Mutating a minibinder against the NOD2 NACHT domain

The target is the NACHT domain of rabbit nucleotide-binding oligomerization domain-containing protein 2 (NOD2).

Target sequence: DTVLVVGEAGSGKSTLLQQVHLLWATGQDFQEFLFVFPFSCRQLQCVARPLSVMTLLFEHCCWPDVGQQDVFQFLLDHPDRILLTFDGFDEFKFKFTDHERHCSPTDPTSVQTLLFNLLQGNLLKNARKVLTSRPDA

Starting binder sequence: QARRRWRRLLGDRPWPWYAPSLPVEVQALISSALNALELALEEGEVDPEEALEEIVENLRRRLLGRFPEYAEEFEAFVEQLRRIVEEYR

Predicted structure:
């Protein structure tokens, strides 16, 4: 459920994700997803405070002020309807380890631990993930 | 931070949709479409007015076929989006 797009600097990786989101929003493709969440890894690596999955999704993407809990419950029940995109995965300057297992969707942890566990399927299992990165990552 | 950016764009205007009366699926579609619009506006590689109208048409098809009772609120929401996009230029 994870797709990695690798390309040299200037190869249009960010434009690719932008096109994915636009094709989804205009109804031209990717319509199996009800939720599409874009993330910039450059911005995420600057978040020092612990985050829960709920905080990651709703405070780093546009979302209505009310009904967040009901939406979050739907996401937990239907992760297969979710597309998460992460631009610039190579921006992270740390190493993941198996010792950072975290399965709670409500308990805060570092952004690095959240991403590791999302990619491992311990959080939002079966959610579709698309990452872009340069080859050295 | 995305939420703060949308707060800046909306200012003191009400959130376009009133969540208590909307099914969760509808709220999710609108929020995700707004994320896509925000990305298009930020990058500047797409005509924002053209992107908005295509996104709105997709939302209209997906929402009003199932929830025709929200048509008036949806079109009011669309007018709010049009004003936001005009202010970006």
């Amino acid at each position: 459920d994870t797709v990695l797009v690798v390309g040299e600097a200037g190869s249009g990786k960010s434009t690719l994700l932008q096109q994915v989101h636009l094709l989804w929003a205009t109804g031209q493709d990717f319509q199996e997803f009800l939720f599409v969440f874009p993330f910039s890894c450059r911005q995420l690596q600057c978040v020092a405070r612990p985050l829960s999955v709920m905080t990651l999704l709703f405070e780093h993407c546009c979302w209505p002020d009310v009904g967040q809990q009901d939406v979050f419950q739907f996401l937990l029940d239907h992760p297969d309807r979710i597309l998460l995109t992460f631009d610039g995965f190579d921006e992270f300057k740390f190493k993941f380890t198996d010792h950072e297992r975290h399965c709670s969707p409500t308990d805060p942890t570092s952004v690095q631990t959240l991403l590791f566990n999302l990619l491992q399927g311990n959080l939002l299992k079966n959610a579709r993930k698309v990452l872009t990165s340069r080859p050295d990552a | 931070q995305a939420r703060r950016r949308w707060r800046r764009l909306l200012g003191d205007r009400p959130w376009p949709w009133y969540a208590p009366s909307l099914p969760v699926e509808v709220q999710a579609l609108i929020s995700s479409a707004l994320n896509a619009l925000e990305l298009a506006l930020e990058e500047g590689e797409v005509d924002p007015e053209e992107a908005l109208e295509e996104i709105v048409e997709n939302l209209r098809r997906r929402l009003l076929g199932r929830f025709p009772e929200y048509a008036e609120e949806f079109e009011a929401f669309v007018e709010q989006l049009r004003r936001i996009v005009e202010e970006y230029r």

All structures and binding effects described here are computed, not measured.

The first round introduces Val24Pro and Ser32Ile into the first helix of the starting binder, which has no reliable placement on the target. Predicted affinity rises far above the starting level, and this variant becomes the parent sequence. Pro24 meets target Gly67, while Ile32 nestles against target Trp24, Phe35, Phe37 and Cys62. That aromatic patch plausibly suits isoleucine better than polar serine, although the two mutations share the credit.

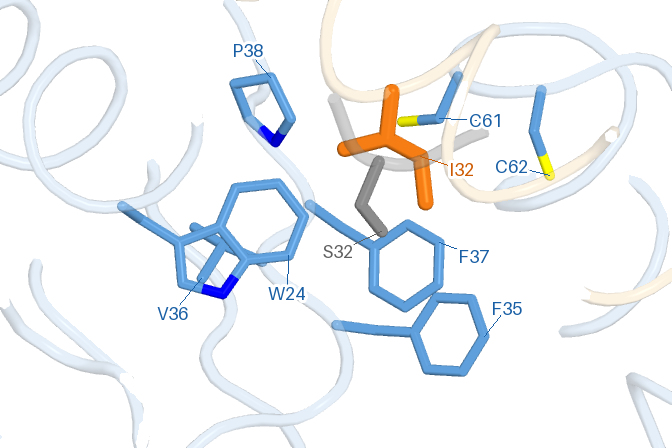
Ser32Ile near target Trp24, Phe35 and Phe37, with the old side chain gray, the new one orange and target residues blue. These views use one predicted model apiece and draw its polar contacts as dashes; the discussion ignores those that don't recur across predictions.

Round two combines the loop mutations Arg7Phe and Pro14Tyr with Ala51Ser in the second helix. Only Ala51 reaches the target, grazing its Thr26. Versus the parent, the variant is predicted to bind worse and is dropped. The binder shifts and its Arg3 approaches target Arg49, a possible repulsion, but the mutated sites offer no explanation.

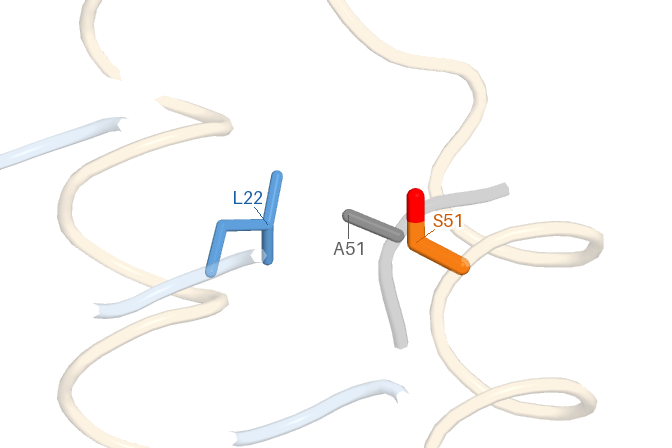
Ala51Ser, shown with target Leu22.

Next come Gly11Asn in a free loop and Ala28Met, Leu39Val and Ala40Gln in the first helix. Ala28 skims a target pocket around Phe35 and Val71, Leu39 brushes target Gln18, and Ala40 rests against target Gln18 and Leu22. Computed affinity decreases, so the parent stands. Met28 reaches target Phe37 and Phe58, and Gln40 hydrogen-bonds to the Gln18 backbone, added contacts that leave the loss unexplained.

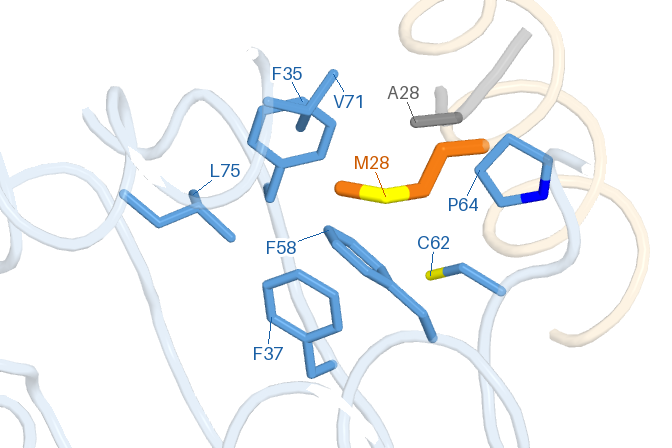
Ala28Met among target Phe35, Phe37, Phe58 and Val71.

Round four makes Arg7Ser, Ala28Phe, Ile32Val and Glu54Lys, altering the loop, both residues facing the aromatic surface and a second-helix contact with target Thr26. The predicted verdict is probable impairment, and none is kept. Phe28 enters the pocket, but Val32 retains only target Trp24, so shortening this side chain may offset any gain.

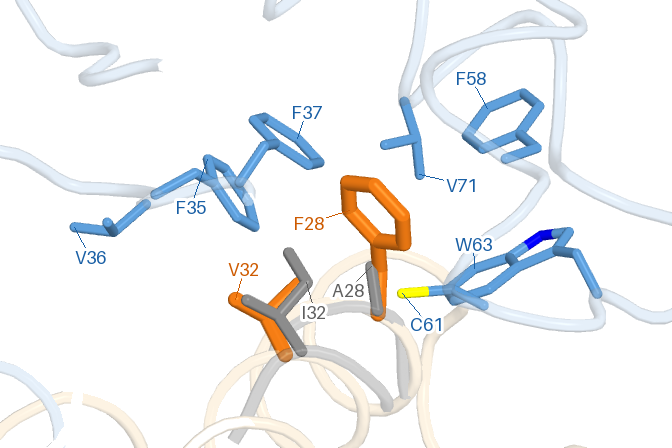
Ala28Phe and Ile32Val with target Phe35, Phe37, Phe58 and Trp63.

Leu10Ala, Glu25Lys and Ser31Met follow. Leu10 has no lasting partner, Glu25 grazes target Phe35 and Val71, and Ser31 lies against target Cys62. Modelled affinity sinks below that of the parent, which stays. Lys25 finds target Phe74, but the binder moves, separating Leu29 from target Phe35 and Asn58 from the target Trp24 backbone. Those losses may outweigh the new contacts.

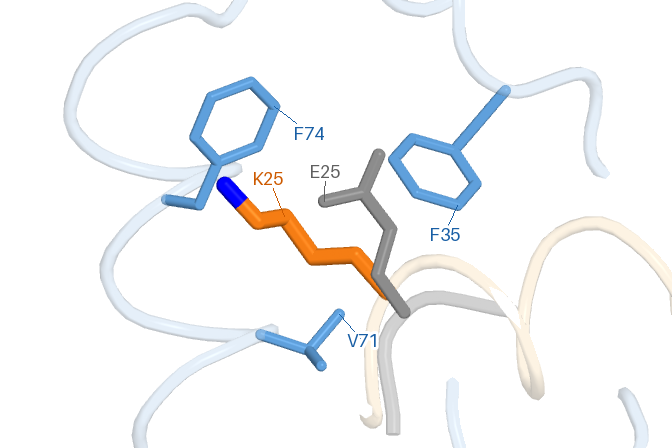
Glu25Lys beside target Phe35, Val71 and Phe74.

Round six pairs Ala28Phe at the pocket with Asn35Asp, a first-helix site in light contact with target Pro38. The pair is expected to bind worse than the parent and is set aside. Phe28 again lies among aromatic rings, Asp35 brushes target His21 and Cys61, and the binder shifts. The contacts do not reveal which mutation is responsible.

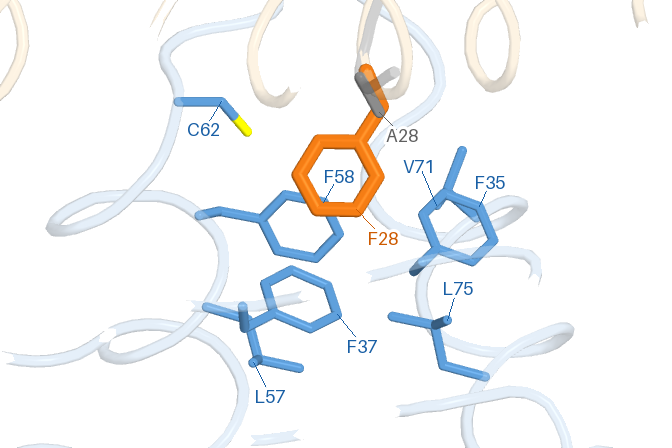
Ala28Phe among target Phe35, Phe37, Phe58 and Val71.

Pro14Gln and Ala33Leu change a free loop residue and a first-helix residue that skims target Trp24 and Ala25. Predicted affinity decreases, and the parent is retained. Leu33 presses more fully on both, yet binder Leu29 leaves target Trp24 and Ala36 leaves target His21, suggesting that the helix is nudged out of place.

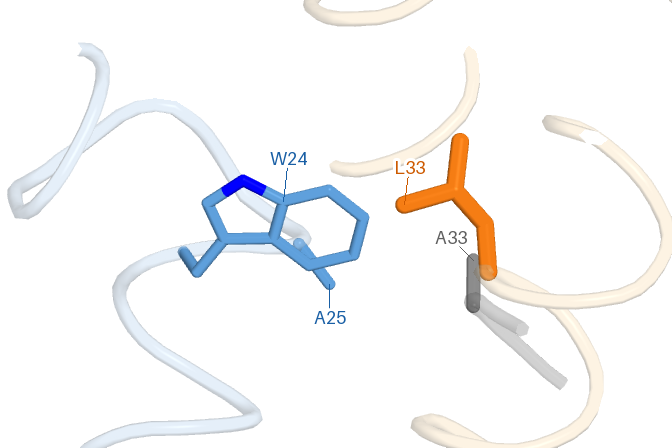
Ala33Leu beside target Trp24 and Ala25.

Round eight tries Arg7Tyr in the loop and Ala40Ser opposite target Gln18 and Leu22. The computed verdict is impairment, and both are discarded. Tyr7 reaches target Gln43 and His60, while Ser40 hydrogen-bonds to Gln18 but gives up Leu22. Polar groups must shed water to pair, so the new bonds may not repay the lost hydrophobic contact.

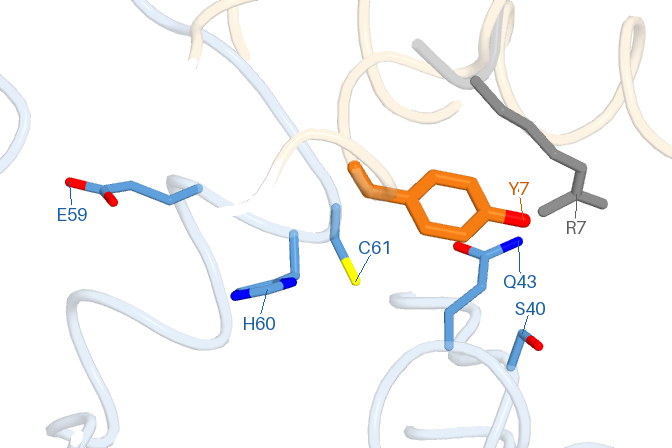
Arg7Tyr near target Gln43 and His60, with the old binder overlaid on the new pose.

Ile32Trp and Leu39Arg replace the isoleucine on the aromatic patch and the leucine grazing target Gln18. Predicted affinity sinks far below that of the parent, which remains. No dependable binding arrangement emerges. Tryptophan may be too large for this site, although the arginine could also contribute.

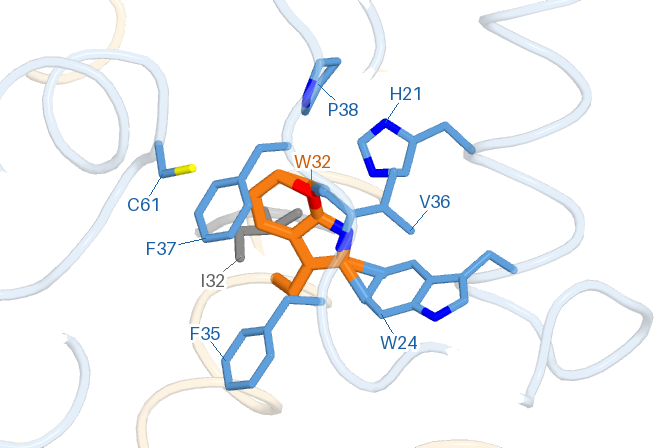
Ile32Trp with target Trp24, Phe35 and Phe37.

Round ten joins the loop mutation Arg7Ala to Asn58Arg. From the second helix, Asn58 hydrogen-bonds to the backbone of target Trp24 and Ala25 and touches Thr26 and Gly27 beside them. The variant is predicted to bind far worse and is dropped. Its placement becomes uncertain, perhaps because a long, charged arginine cannot reproduce asparagine's close backbone bonds.

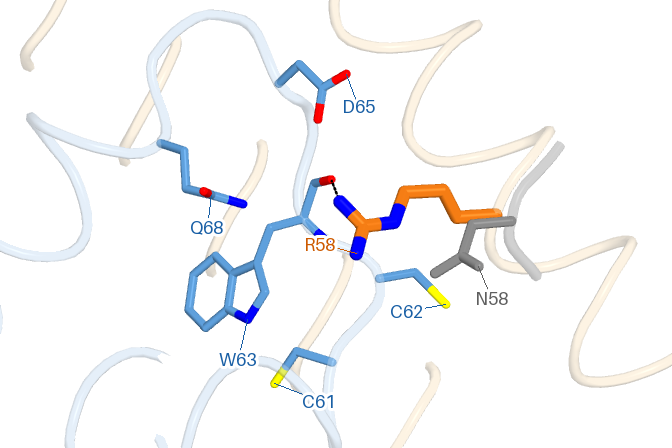
Asn58Arg with target Cys62, Trp63 and Asp65, the old binder overlaid on the new pose.

Gln27Glu and Glu43Ser alter the first helix, where Gln27 contacts target Pro64 and the Asp65 backbone, and Glu43 leans on target Gln18. Modelled affinity decreases, leaving the parent in place. Both new residues make only glancing contact as the binder shifts. Glutamate lacks the amide's hydrogen-bond donor and may be repelled by Asp65.

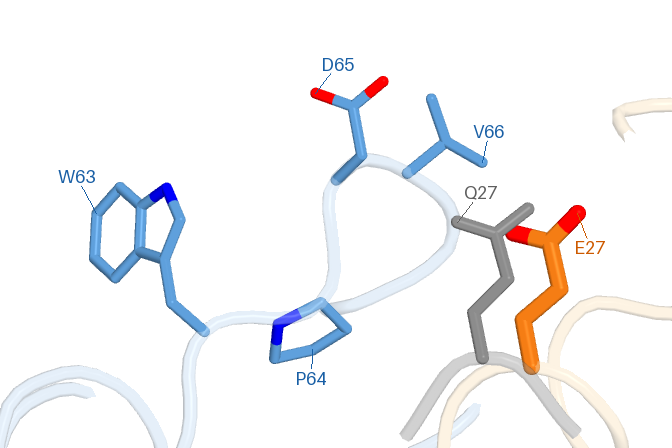
Gln27Glu near target Pro64, Asp65 and Val66.

Round twelve brings Ala28Leu, at the lightly touched pocket, and Glu54Leu, against target Thr26. The predicted verdict is improvement, and both enter the parent sequence. In a shifted arrangement, Leu28 contacts target Phe35, Phe37, Phe58 and Cys61, while Leu54 keeps Thr26. Burial of nonpolar surface at either site could account for the gain.

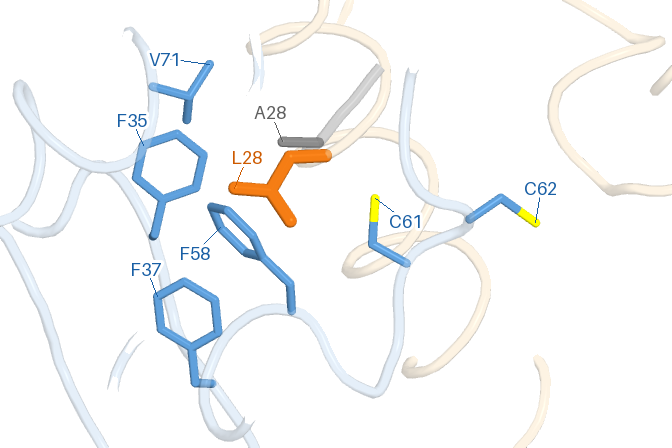
Ala28Leu among target Phe35, Phe37, Phe58 and Cys61.

Trp15Ile changes a free loop residue, and Arg62Ile replaces a second-helix residue that touches target Trp24 and hydrogen-bonds to target Gln31 and the Leu34 backbone. Computed affinity stays about level, so the parent is kept. Ile62 has no lasting partner. Either the arginine's bonds add little, or new contacts elsewhere compensate.

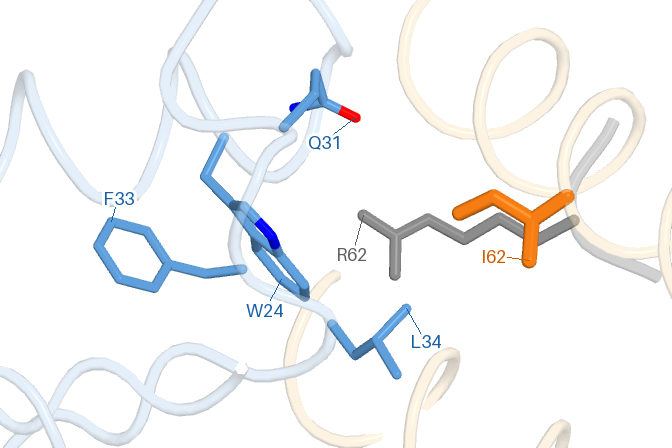
Arg62Ile near target Trp24, Gln31 and Leu34.

Round fourteen makes Leu28Phe in the pocket, Ala33Lys at the edge of target Trp24 and Ala25, and Glu86Arg in the third helix, off the interface. The variant is predicted to bind better and becomes the parent. As the binder shifts, Phe28 keeps the three target phenylalanines and extends to target Cys62, Pro64 and Val71. Lys33 lies along Trp24 and Ala25, hydrogen-bonding to the Trp24 backbone and target Gln31. Either may help, and the earlier losses with Phe28 suggest that its value depends on the accompanying residues.

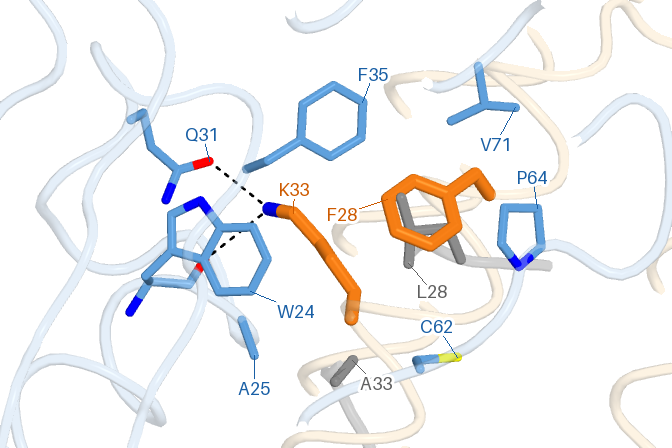
Leu28Phe and Ala33Lys with target Trp24, Gln31, Phe35 and Val71.

Arg3Glu, Glu25Asn and Glu43Arg come next. Loop residue Arg3 brushes target Trp63 and Gln68, Glu25 touches target Phe74, and Glu43 hydrogen-bonds to target Gln18. Predicted affinity decreases, and the parent stands. Asn25 and Arg43 keep those partners, so the cost may be indirect: binder Arg5 loses its salt bridge with target Asp65, and Lys33 its bond to target Gln31.

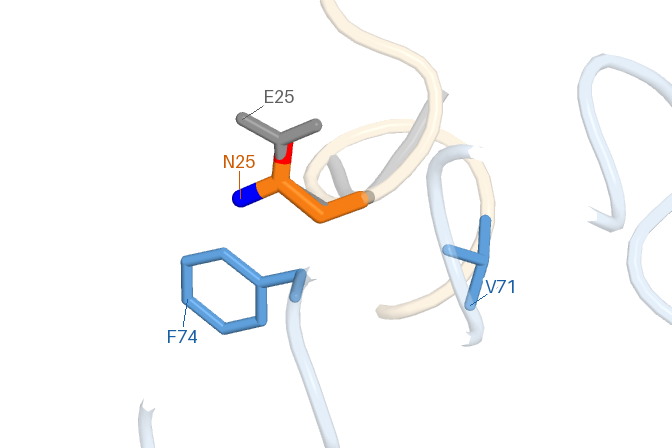
Glu25Asn beside target Val71 and Phe74.

Round sixteen introduces Trp15Glu at an unengaged loop position and Asn35Asp, where the amide now bonds to the target Cys61 backbone. The modelled verdict is severe impairment, and neither is kept. That bond disappears, binder Ile32 parts from target Phe35, and Glu15 sits near target Asp65, where like charges presumably repel.

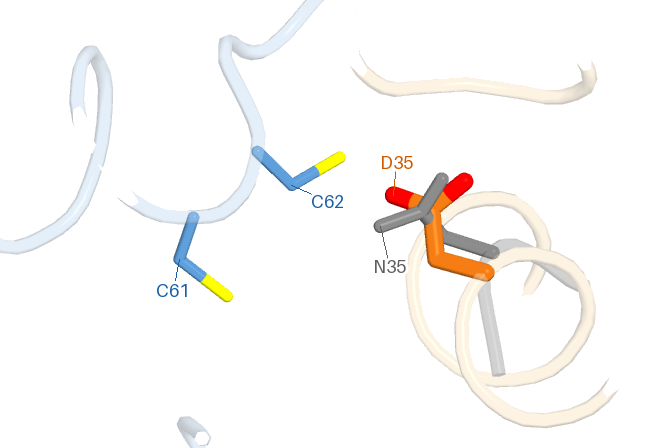
Asn35Asp beside target Cys61 and Cys62.

Ala2Pro, Gln27Asn, Asn35Asp and Ala40Leu are then combined. Ala2 is free, Gln27 grazes target Val66, Asn35 bonds to target Cys61, and Ala40 meets target Leu22. Predicted affinity rises above the parent's, and all four are carried forward. Pro2 and Asn27 make no lasting contact, Asp35 rests on target Cys62, and Leu40 offers Leu22 a larger hydrophobic partner, a plausible source of the gain. Asp35 is tolerated here, which casts suspicion on Glu15 in the preceding round.

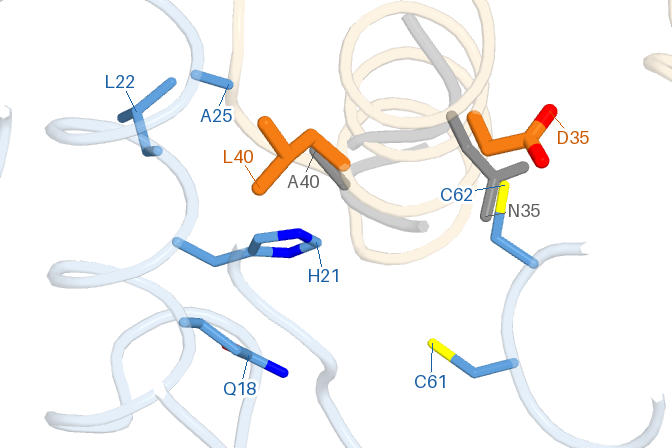
Ala40Leu and Asn35Asp with target His21, Leu22, Cys61 and Cys62.

Round eighteen applies Phe28Ser and Lys33Leu to the residues filling the pocket and bonding to target Trp24. The variant is expected to bind far worse than the parent and is discarded. Ser28 bonds to the target Val36 backbone but keeps only Phe35 from the pocket, and Leu33 disengages as the binder moves. The emptied pocket and the lost lysine contacts may both contribute.

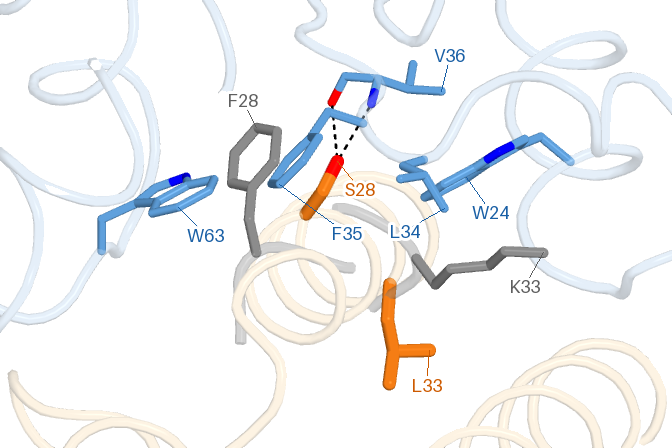
Phe28Ser and Lys33Leu with target Trp24, Phe35 and Val36, the old binder overlaid on the new pose.

The best design is the parent sequence from round seventeen, which has a confidently modelled interface and is predicted to bind far better than the start. It carries Ala2Pro, Val24Pro, Gln27Asn, Ala28Phe, Ser32Ile, Ala33Lys, Asn35Asp, Ala40Leu, Glu54Leu and Glu86Arg.

Final binder sequence: QPRRRWRRLLGDRPWPWYAPSLPPEVNFLISIKLDALELLLEEGEVDPEEALELIVENLRRRLLGRFPEYAEEFEAFVEQLRRIVREYR

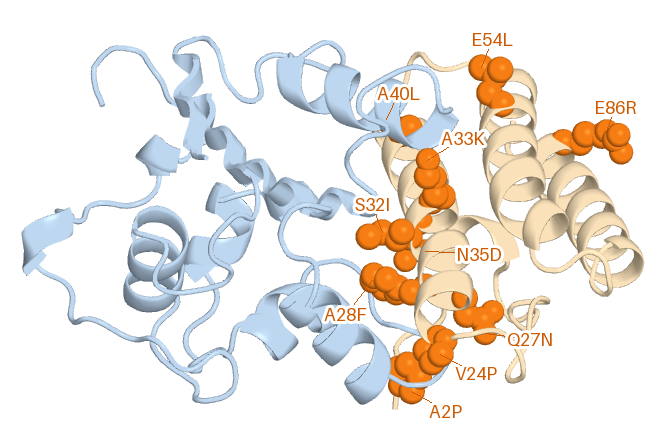
The final complex, with the target pale blue, the binder pale orange and side chains that differ from the start as orange spheres.

The predictions favor a binder whose first helix covers the target's aromatic surface of Trp24, Phe35, Phe37 and Phe58, with phenylalanine or leucine at binder position 28 and isoleucine at 32. Around this core they favor lysine at 33, which offers both a hydrocarbon stem and a hydrogen-bonding tip, leucines at 40 and 54 against target Leu22 and Thr26, and a compact asparagine at 58. Binder Arg5 complements target Asp65. They disfavor serine at 28, valine or tryptophan at 32, leucine at 33, polar residues at 40, arginine at 58, and acidic side chains at 15 or 27, near target Asp65. Because every mutation comes with others, these preferences are inferences from combinations, and a residue that accompanies a loss in one sequence may still suit another.